Side-chain replacements in a minibinder against a pimeloyl-ACP methyl ester carboxylesterase

The target was pimeloyl-ACP methyl ester carboxylesterase from Spirosomataceae.

Target sequence: MKKAVVLLHGFGEDATIWSGYVPFLQKDFYMIVPEYARLSNLKSIEDYADFVEKEVTSKGFEKCVIIGHSMGGYIALAFAEKYPEKVLGLGLFHSTAFADSDEKKAARDKNVEFLKTHGAEAFIKVSTPNLYAEAFAKKYPEIIQKHIEATSTLPVEALIAGMTAMRDRPDRKHVLKSLRCPVMFIIGEKDKSVNPADAKAQIMVPKFFSSSILDEVGHMGMVEEPEDCLKFVGKFLLKC

Starting binder sequence: MRGNISMDVENDEELVNLLKQLGEKEGKAQQEVAEKLKAKGFSDEAIEILKRIAKNYVERERRER

Backbone model:
């Protein structure tokens, strides 16, 4: 019987971010790729984690490996905090266990006001290029444009819900420390959303860690260096 | 093609303590810790990665006190 693997998308994207991974990984794993980009009724990271838990149990699984990109990593940690017996492995893909600083919380409050004033399309257009390493965005503007087109129709209420949930989340470093399962980290040295020094500061907290530090990658390693990231994820899954 | 770096570590209490020392110490004291890590089977390349990780961890711990 195949092990269940949950892949969680981040803010300002949807489950299709994983479309390049599922065909390769499903040969050995049962892939669960929850879709929550358009939901506006979830109020906290914990609510998203409960949504994910329902998806896992609806597929008939008691346990899973759970890997989250960005906001998806916040969700994965909340899942592991509430359902520790269900976690066979945990992955932070351009993500962090730390809470936001006061400065970052203030920036999220300004982003909510921007969303209310100017809407989803305007927000996505201005924010999306910054998710990528500058050199990558300059070399492949069509990839950034495709991302913008795919997400410009996300409901503004869903983006506000996600932003608020991220803003209000507690620190979960203690979850990393308590885990008995393997933990992986993918870190982009050019990441402007999750500070690379802070991301590296969490790596040695868990008892079992695997890390990939990507020199020229921003916040979107599954797009910026897809083959290397897929190989690393596959290798990690075999340890769980 | 830059210096993408990947590694796997199983932390036990001894290794955790060595990694904290690796991040805390400099110069000759740090090199002595590095030699202990070599004896445990870590390559020179892996030790350089661990220095960066441990330094960030120690610096963050200090700020949070």
């Amino acid at each position: 019987m195949k092990k269940a693997v949950v892949l969680l998308h981040g803010f300002g994207e949807d489950a299709t971010i994983w479309s390049g991974y599922v065909p390769f990984l499903q040969k050995d794993f049962y892939m669960i790729v929850p879709e929550y980009a358009r939901l506006s009724n979830l109020k906290s990271i914990e609510d998203y984690a409960d949504f994910v838990e329902k998806e896992v149990t609806s597929k008939g699984f008691e346990k899973c490996v759970i890997i989250g990109h960005s906001m998806g990593g916040y969700i994965a940690l909340a899942f592991a905090e509430k359902y520790p017996e269900k976690v066979l492995g945990l992955g932070l893909f351009h993500s962090t266990a730390f809470a936001d600083s006061d400065e970052k919380k203030a920036a999220r409050d300004k982003n909510v006001e921007f969303l209310k004033t100017h809407g989803a399309e305007a927000f996505i257009k201005v924010s999306t290029p910054n998710l990528y390493a500058e050199a990558f965005a300059k070399k492949y503007p069509e990839i950034i444009q495709k991302h913008i087109e795919a997400t410009s129709t996300l409901p503004v209420e869903a983006l506000i819900a996600g932003m608020t949930a991220m803003r209000d989340r507690p620190d979960r470093k203690h979850v990393l420390k308590s885990l008995r399962c393997p933990v992986m980290f993918i870190i982009g040295e050019k990441d402007k959303s999750v500070n690379p020094a802070d991301a590296k500061a969490q790596i040695m907290v868990p008892k079992f860690f695997s890390s990939s530090i990507l020199d020229e990658v921003g916040h979107m390693g599954m797009v910026e260096e897809p083959e290397d990231c897929l190989k690393f994820v596959g290798k990690f899954l075999l340890k769980c | 093609m830059r210096g993408n770096i990947s590694m796997d570590v199983e932390n036990d209490e001894e290794l955790v303590n060595l990694l904290k020392q690796l991040g805390e110490k400099e110069g000759k004291a740090q090199q002595e810790v590095a030699e202990k890590l070599k004896a445990k089977g870590f390559s020179d390349e892996a030790i350089e990665i661990l220095k960066r990780i441990a330094k960030n961890y120690v610096e963050r711990e200090r700020r949070e006190r």

All structures and binding changes described here were predicted by computation, and none was measured.

Trial 1 changed the binder's arginine 2 to tyrosine and arginine 60 to tryptophan, and the predicted result was a loss of binding. Arg2 had only grazed target Asp215, whereas Arg60 had rested on target Phe98 and Ala201 and formed a salt bridge with Asp198. Tryptophan cannot supply that charge, but the variant could not be placed reliably on the target, so the cause stayed uncertain. The starting design remained the template, the best design so far.

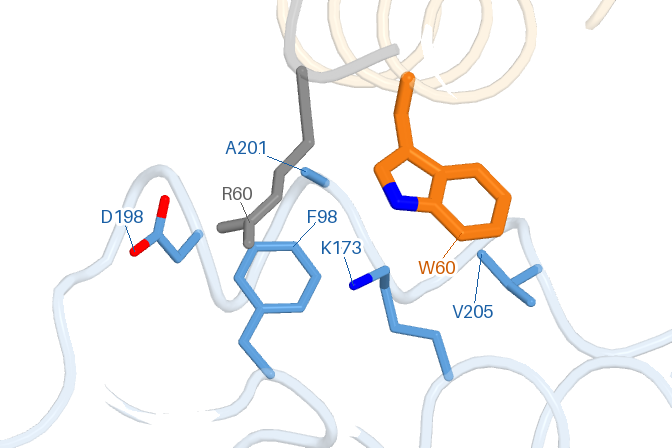
Arginine 60 to tryptophan near target Phe98, Asp198 and Ala201, with the old side chain gray, the new one orange and target residues blue. These views use one predicted model apiece and draw its polar contacts as dashes; a bond that most other predictions lack is treated as absent in the text.

In trial 2, with leucine 19 changed to isoleucine, the binder was predicted to bind about as strongly as before. Both isomers lay against target Met204 from the first helix, suggesting that either hydrophobic shape served. The template kept leucine.

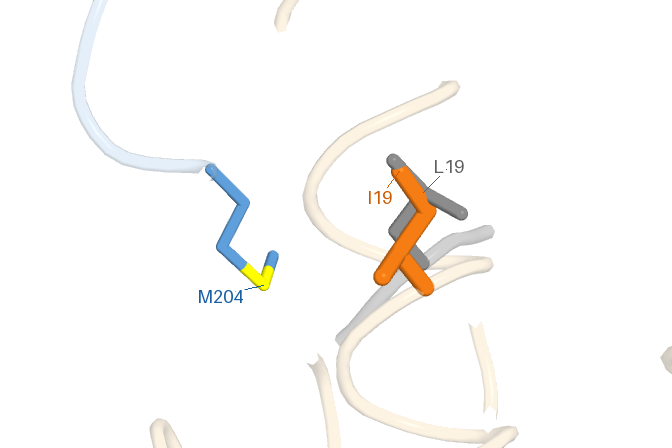
Leucine 19 to isoleucine beside target Met204.

Trial 3, asparagine 11 to leucine, greatly strengthened the modelled interaction. In the loop after the binder's strand, asparagine had made a hydrogen bond to the backbone of target Met204. Leucine packed against that methionine instead, keeping the contact with target Phe209 and the backbone bond to Lys207, while binder Ile53 gained contact with target Ile213. A nonpolar side chain probably suited the space between methionine and phenylalanine better than a short amide did. Leu11 entered the template.

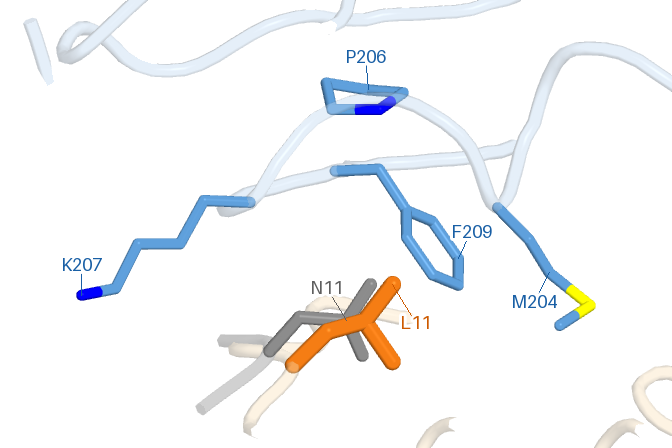
Asparagine 11 to leucine among target Met204, Pro206, Lys207 and Phe209.

For trial 4, asparagine 56 to methionine with arginine 60 to tryptophan, the prediction was a large loss. Both sat in the third helix, where Met56 kept asparagine's contacts with target Ala197, Lys200 and Ala201. Trp60 reached target Lys173 and Val205 but gave up the salt bridge to Asp198. Binder Glu61 also lost its bridge to target Lys173, and binder Tyr57 its contact with target Ala201. Added packing apparently could not repay the lost charge pairs, though neither replacement was tested alone. Both were dropped.

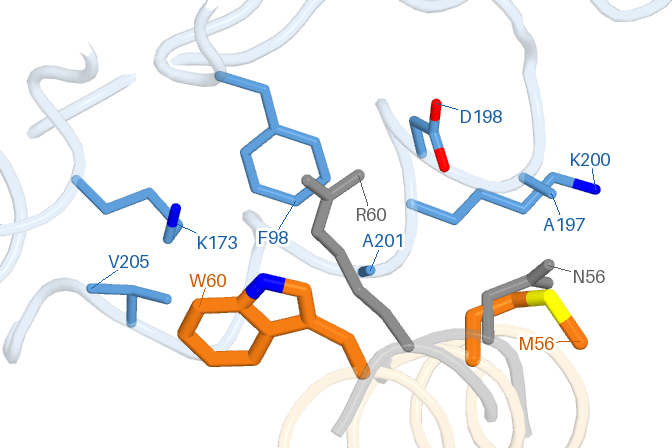
Asparagine 56 to methionine and arginine 60 to tryptophan near target Lys173, Asp198, Lys200 and Ala201.

Carrying lysine 20 to leucine in trial 5, the binder had essentially unchanged predicted affinity. Either side chain at this first-helix position only brushed target Met204, so the added hydrophobicity probably had little to work on. The template stood.

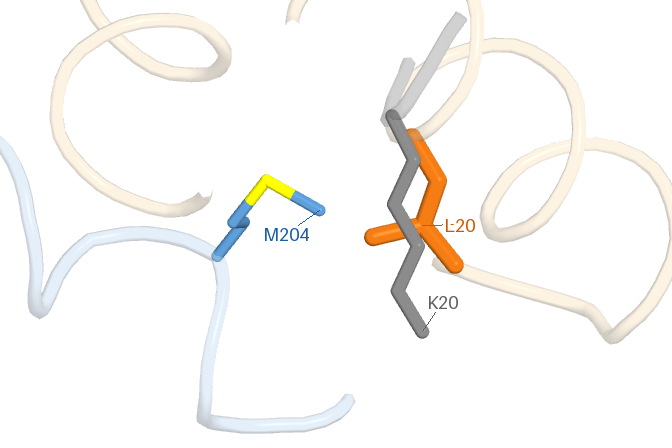
Lysine 20 to leucine near target Met204.

Trial 6 combined aspartate 8 to asparagine with arginine 52 to phenylalanine, which greatly weakened the computed interaction. On the strand, Asn8 kept the hydrogen bond to target Ser210 but lacked the charge to pair with Lys239. In the third helix, Arg52 had bridged to target Glu189 and Asp215, while phenylalanine found no lasting contact. Either loss could have mattered, and neither replacement was kept.

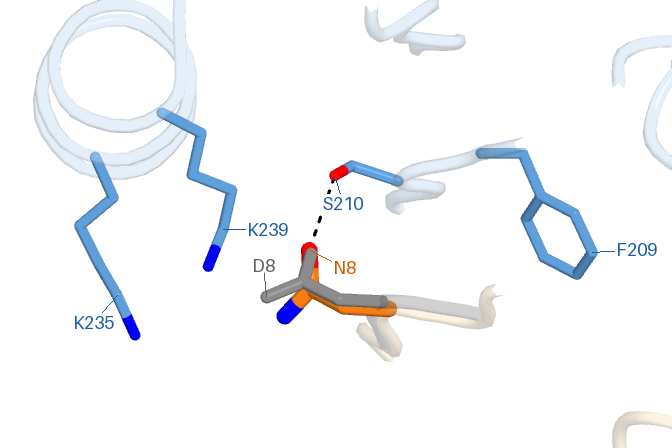
Aspartate 8 to asparagine near target Ser210 and Lys239.

The forecast for trial 7, methionine 7 to leucine with valine 9 to phenylalanine, was a large loss. These strand residues kept their backbone bonds to target Ser211 and Phe209, respectively, and both new side chains lay against Phe209. Farther away, binder Arg52 lost its bridge to target Asp215, and binder Glu64 came near the similarly charged target Asp171. Crowding around Phe209 may have shifted the binder, although the local contacts showed no clear defect. The template was unchanged.

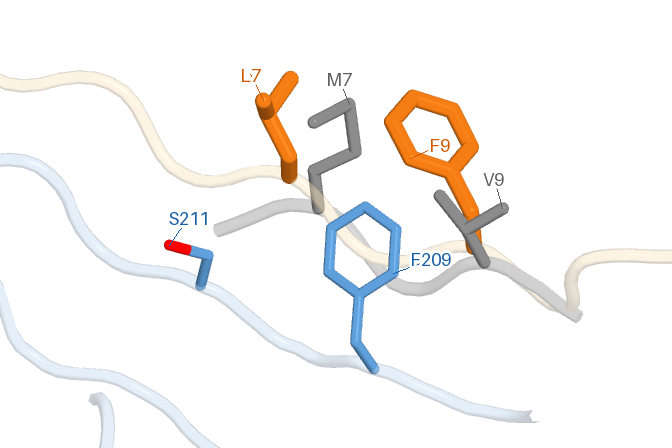
Methionine 7 to leucine and valine 9 to phenylalanine beside target Phe209 and Ser211.

With lysine 20 changed to valine in trial 8, the binder was expected to hold the target about as well as the template did. Valine, like leucine earlier, hardly reached target Met204. Binder Asn4 lost hydrogen bonds to target Glu225 and Asp228 at no evident cost. Lys20 stayed.

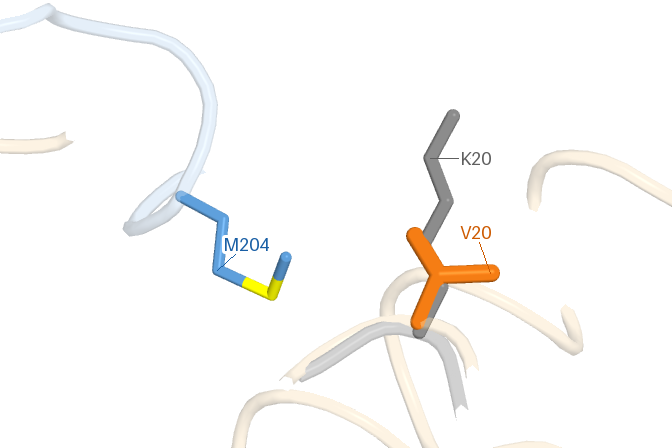
Lysine 20 to valine near target Met204.

In trial 9, isoleucine 5 to phenylalanine and arginine 52 to aspartate together strengthened the predicted interaction. Ile5 had made little contact in the template, while Phe5 formed a backbone hydrogen bond with target Ile213. Arg52 had paired with target Glu189 and Asp215 but sat close to the positive Lys200. Aspartate reversed that arrangement, packing and pairing with Lys200 while lying near the negative Glu189. Binder Arg2 picked up a bridge to target Asp215. Lys200 may have been the more useful partner, but the trial did not separate the replacements. Both joined the template.

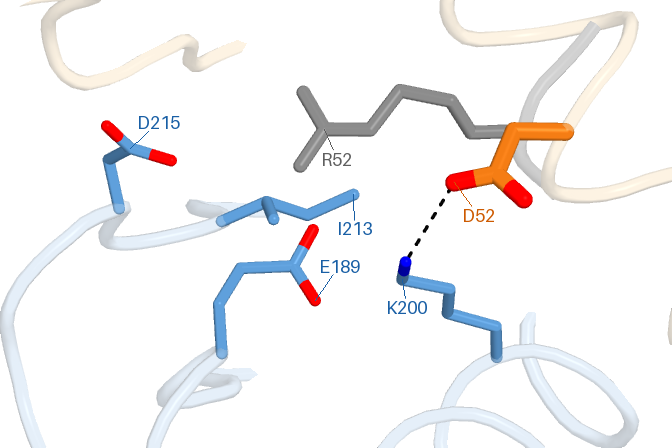
Arginine 52 to aspartate among target Glu189, Lys200, Ile213 and Asp215.

Trial 10 changed isoleucine 53 to arginine and glutamate 64 to serine, and the computed outcome was a large loss. From the third helix, Ile53 had nestled against target Ile203, Met204 and Ile213, and Glu64 had paired with target Lys173. No trustworthy bound arrangement emerged for the variant. Forcing a charge into a hydrophobic patch and removing a salt bridge were both plausible causes. Neither replacement went forward.

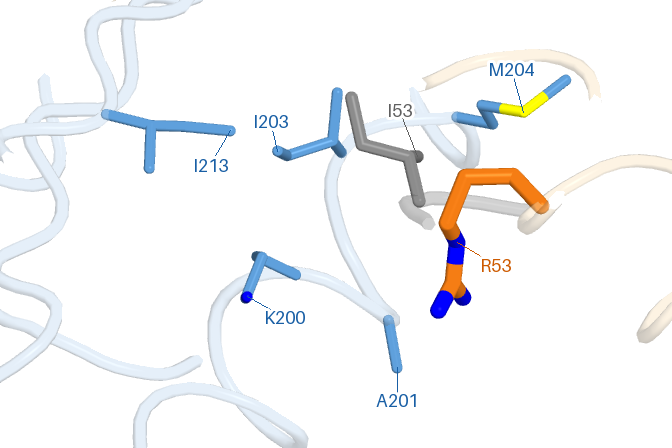
Isoleucine 53 to arginine near target Ile203, Met204 and Ile213.

Bearing phenylalanine 5 to serine and leucine 11 to glutamine in trial 11, the binder showed about the same predicted affinity. Ser5 preserved the backbone bond to target Ile213. Gln11 stayed against target Phe209 and exchanged leucine's packing on Met204 for hydrogen bonds to the backbones of Met204 and Pro206. Position 11 therefore did not seem to require a hydrophobic residue: glutamine, longer than asparagine, may have compensated by reaching further backbone. The template kept Phe5 and Leu11.

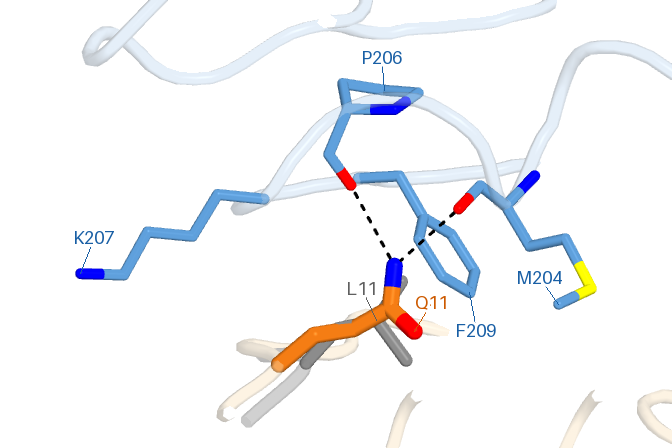
Leucine 11 to glutamine among target Met204, Pro206, Lys207 and Phe209.

Trial 12, valine 16 to tyrosine with isoleucine 49 to valine, strengthened the modelled interaction. Val16 in the first helix had scarcely reached target Met204, and the larger tyrosine packed against it. Position 49 in the third helix remained at the fringe of target Ile213, and binder Arg63 lost its bridge to target Asp198. Fuller coverage of the methionine was a reasonable explanation, although a contribution from Val49 could not be excluded. Both replacements were carried forward.

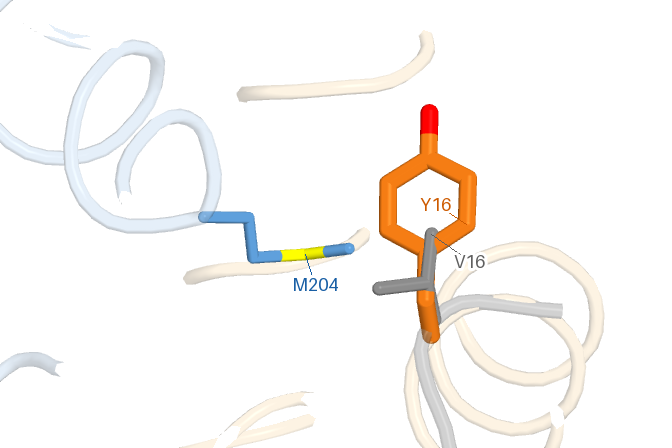
Valine 16 to tyrosine beside target Met204.

For trial 13, phenylalanine 5 to serine alone, the prediction was no appreciable change. The bond to target Ile213 ran through the backbone and survived removal of the ring. This suggested that the side chain mattered little, and pointed indirectly to Asp52 as the likelier source of the gain in trial 9. The template retained Phe5.

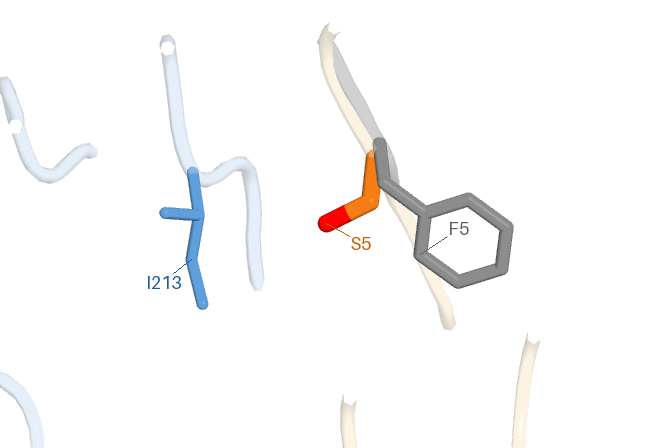
Phenylalanine 5 to serine beside target Ile213.

With aspartate 8 changed to lysine and aspartate 52 to leucine in trial 14, the binder was predicted to bind less strongly. Lys8 lost the hydrogen bond to target Ser210 and the salt bridge to Lys239, leaving it little contact. Leu52 still leaned on target Lys200 but could not pair with its charge. Each replacement thus took an acidic partner away from a target lysine, a likely reason for their joint cost. Both aspartates stayed.

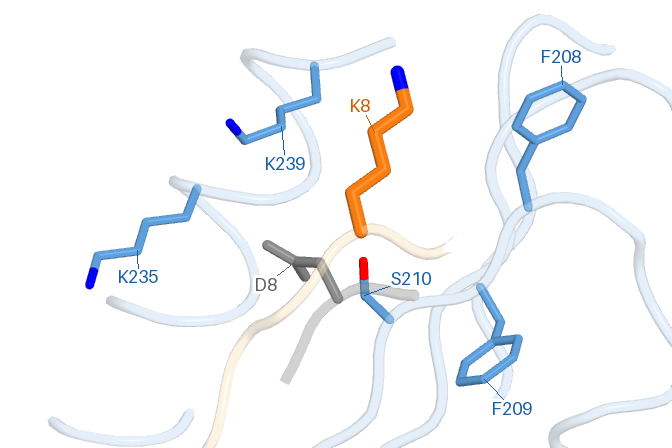
Aspartate 8 to lysine near target Ser210, Lys235 and Lys239.

Trial 15, glycine 3 to lysine with tyrosine 57 to histidine, left the computed interaction much as it was. Near the binder's amino terminus, Lys3 lost glycine's backbone hydrogen bond to target Asp215. In the third helix, His57 kept tyrosine's packing on target Ala201 and Met204, gave up Val205, and added a hydrogen bond to the Ala201 backbone. Binder Asn4 and Glu61 also lost their links to target Glu225 and Lys173, respectively. These changes may have been minor or may have offset one another, and the template stood.

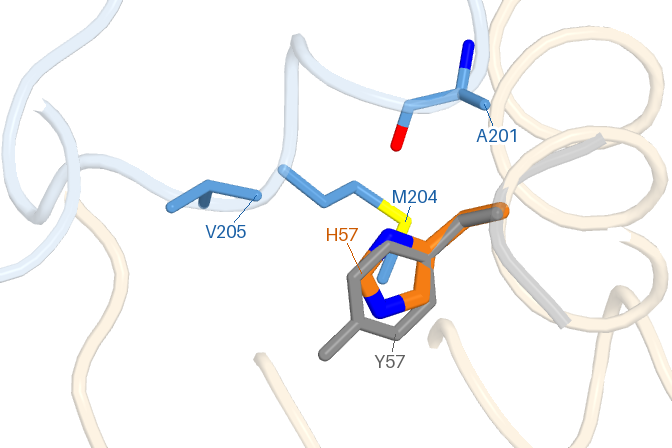
Tyrosine 57 to histidine beside target Ala201, Met204 and Val205.

In trial 16, arginine 2 to lysine with aspartate 8 to glutamate, the predicted result was no real change. Both replacements conserved charge. Position 2 remained peripheral, and Glu8 kept the salt bridge to target Lys239 while touching Ser210 without the former hydrogen bond. Charge at position 8 appeared to matter more than that bond. Neither replacement was adopted.

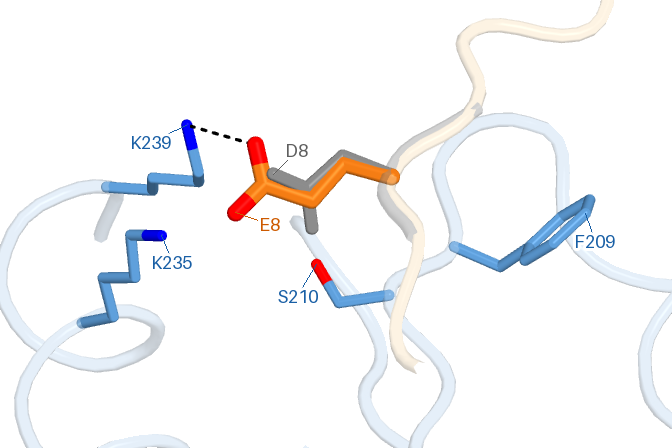
Aspartate 8 to glutamate near target Ser210 and Lys239.

The best design overall was the template from trial 12, predicted to bind far better than the start. It carried isoleucine 5 to phenylalanine, asparagine 11 to leucine, valine 16 to tyrosine, isoleucine 49 to valine and arginine 52 to aspartate, and its interface was modelled with confidence.

Final binder sequence: MRGNFSMDVELDEELYNLLKQLGEKEGKAQQEVAEKLKAKGFSDEAIEVLKDIAKNYVERERRER

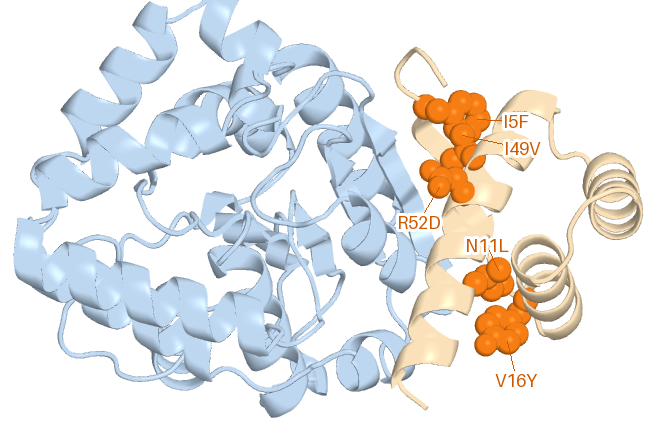
The final complex, with the target pale blue, the binder pale orange and side chains that differ from the start as orange spheres.

The predictions favored a binder that paired its strand, through the backbones of positions 5, 7 and 9, with target Ile213, Ser211 and Phe209, and that surrounded target Met204 with Leu11, Tyr16, Leu19, Ile53 and Tyr57. Leucine at position 11 gave the clearest individual gain, although glutamine appeared to serve as well. Binder position 19 accepted either leucine or isoleucine, position 57 seemed to accept a smaller ring, and positions 5 and 20 were tolerant of the side chains tried.

Around that core, the predictions favored complementary charges: an acid at binder position 8 for target Lys239, aspartate at 52 for Lys200, arginine at 60 for Asp198, and glutamate at 64 for Lys173. The choices to avoid, each seen only in a paired replacement, were a neutral or positive residue at binder position 8, a hydrophobic one at 52, tryptophan at 60, arginine at 53 with serine at 64, and leucine at 7 with phenylalanine at 9.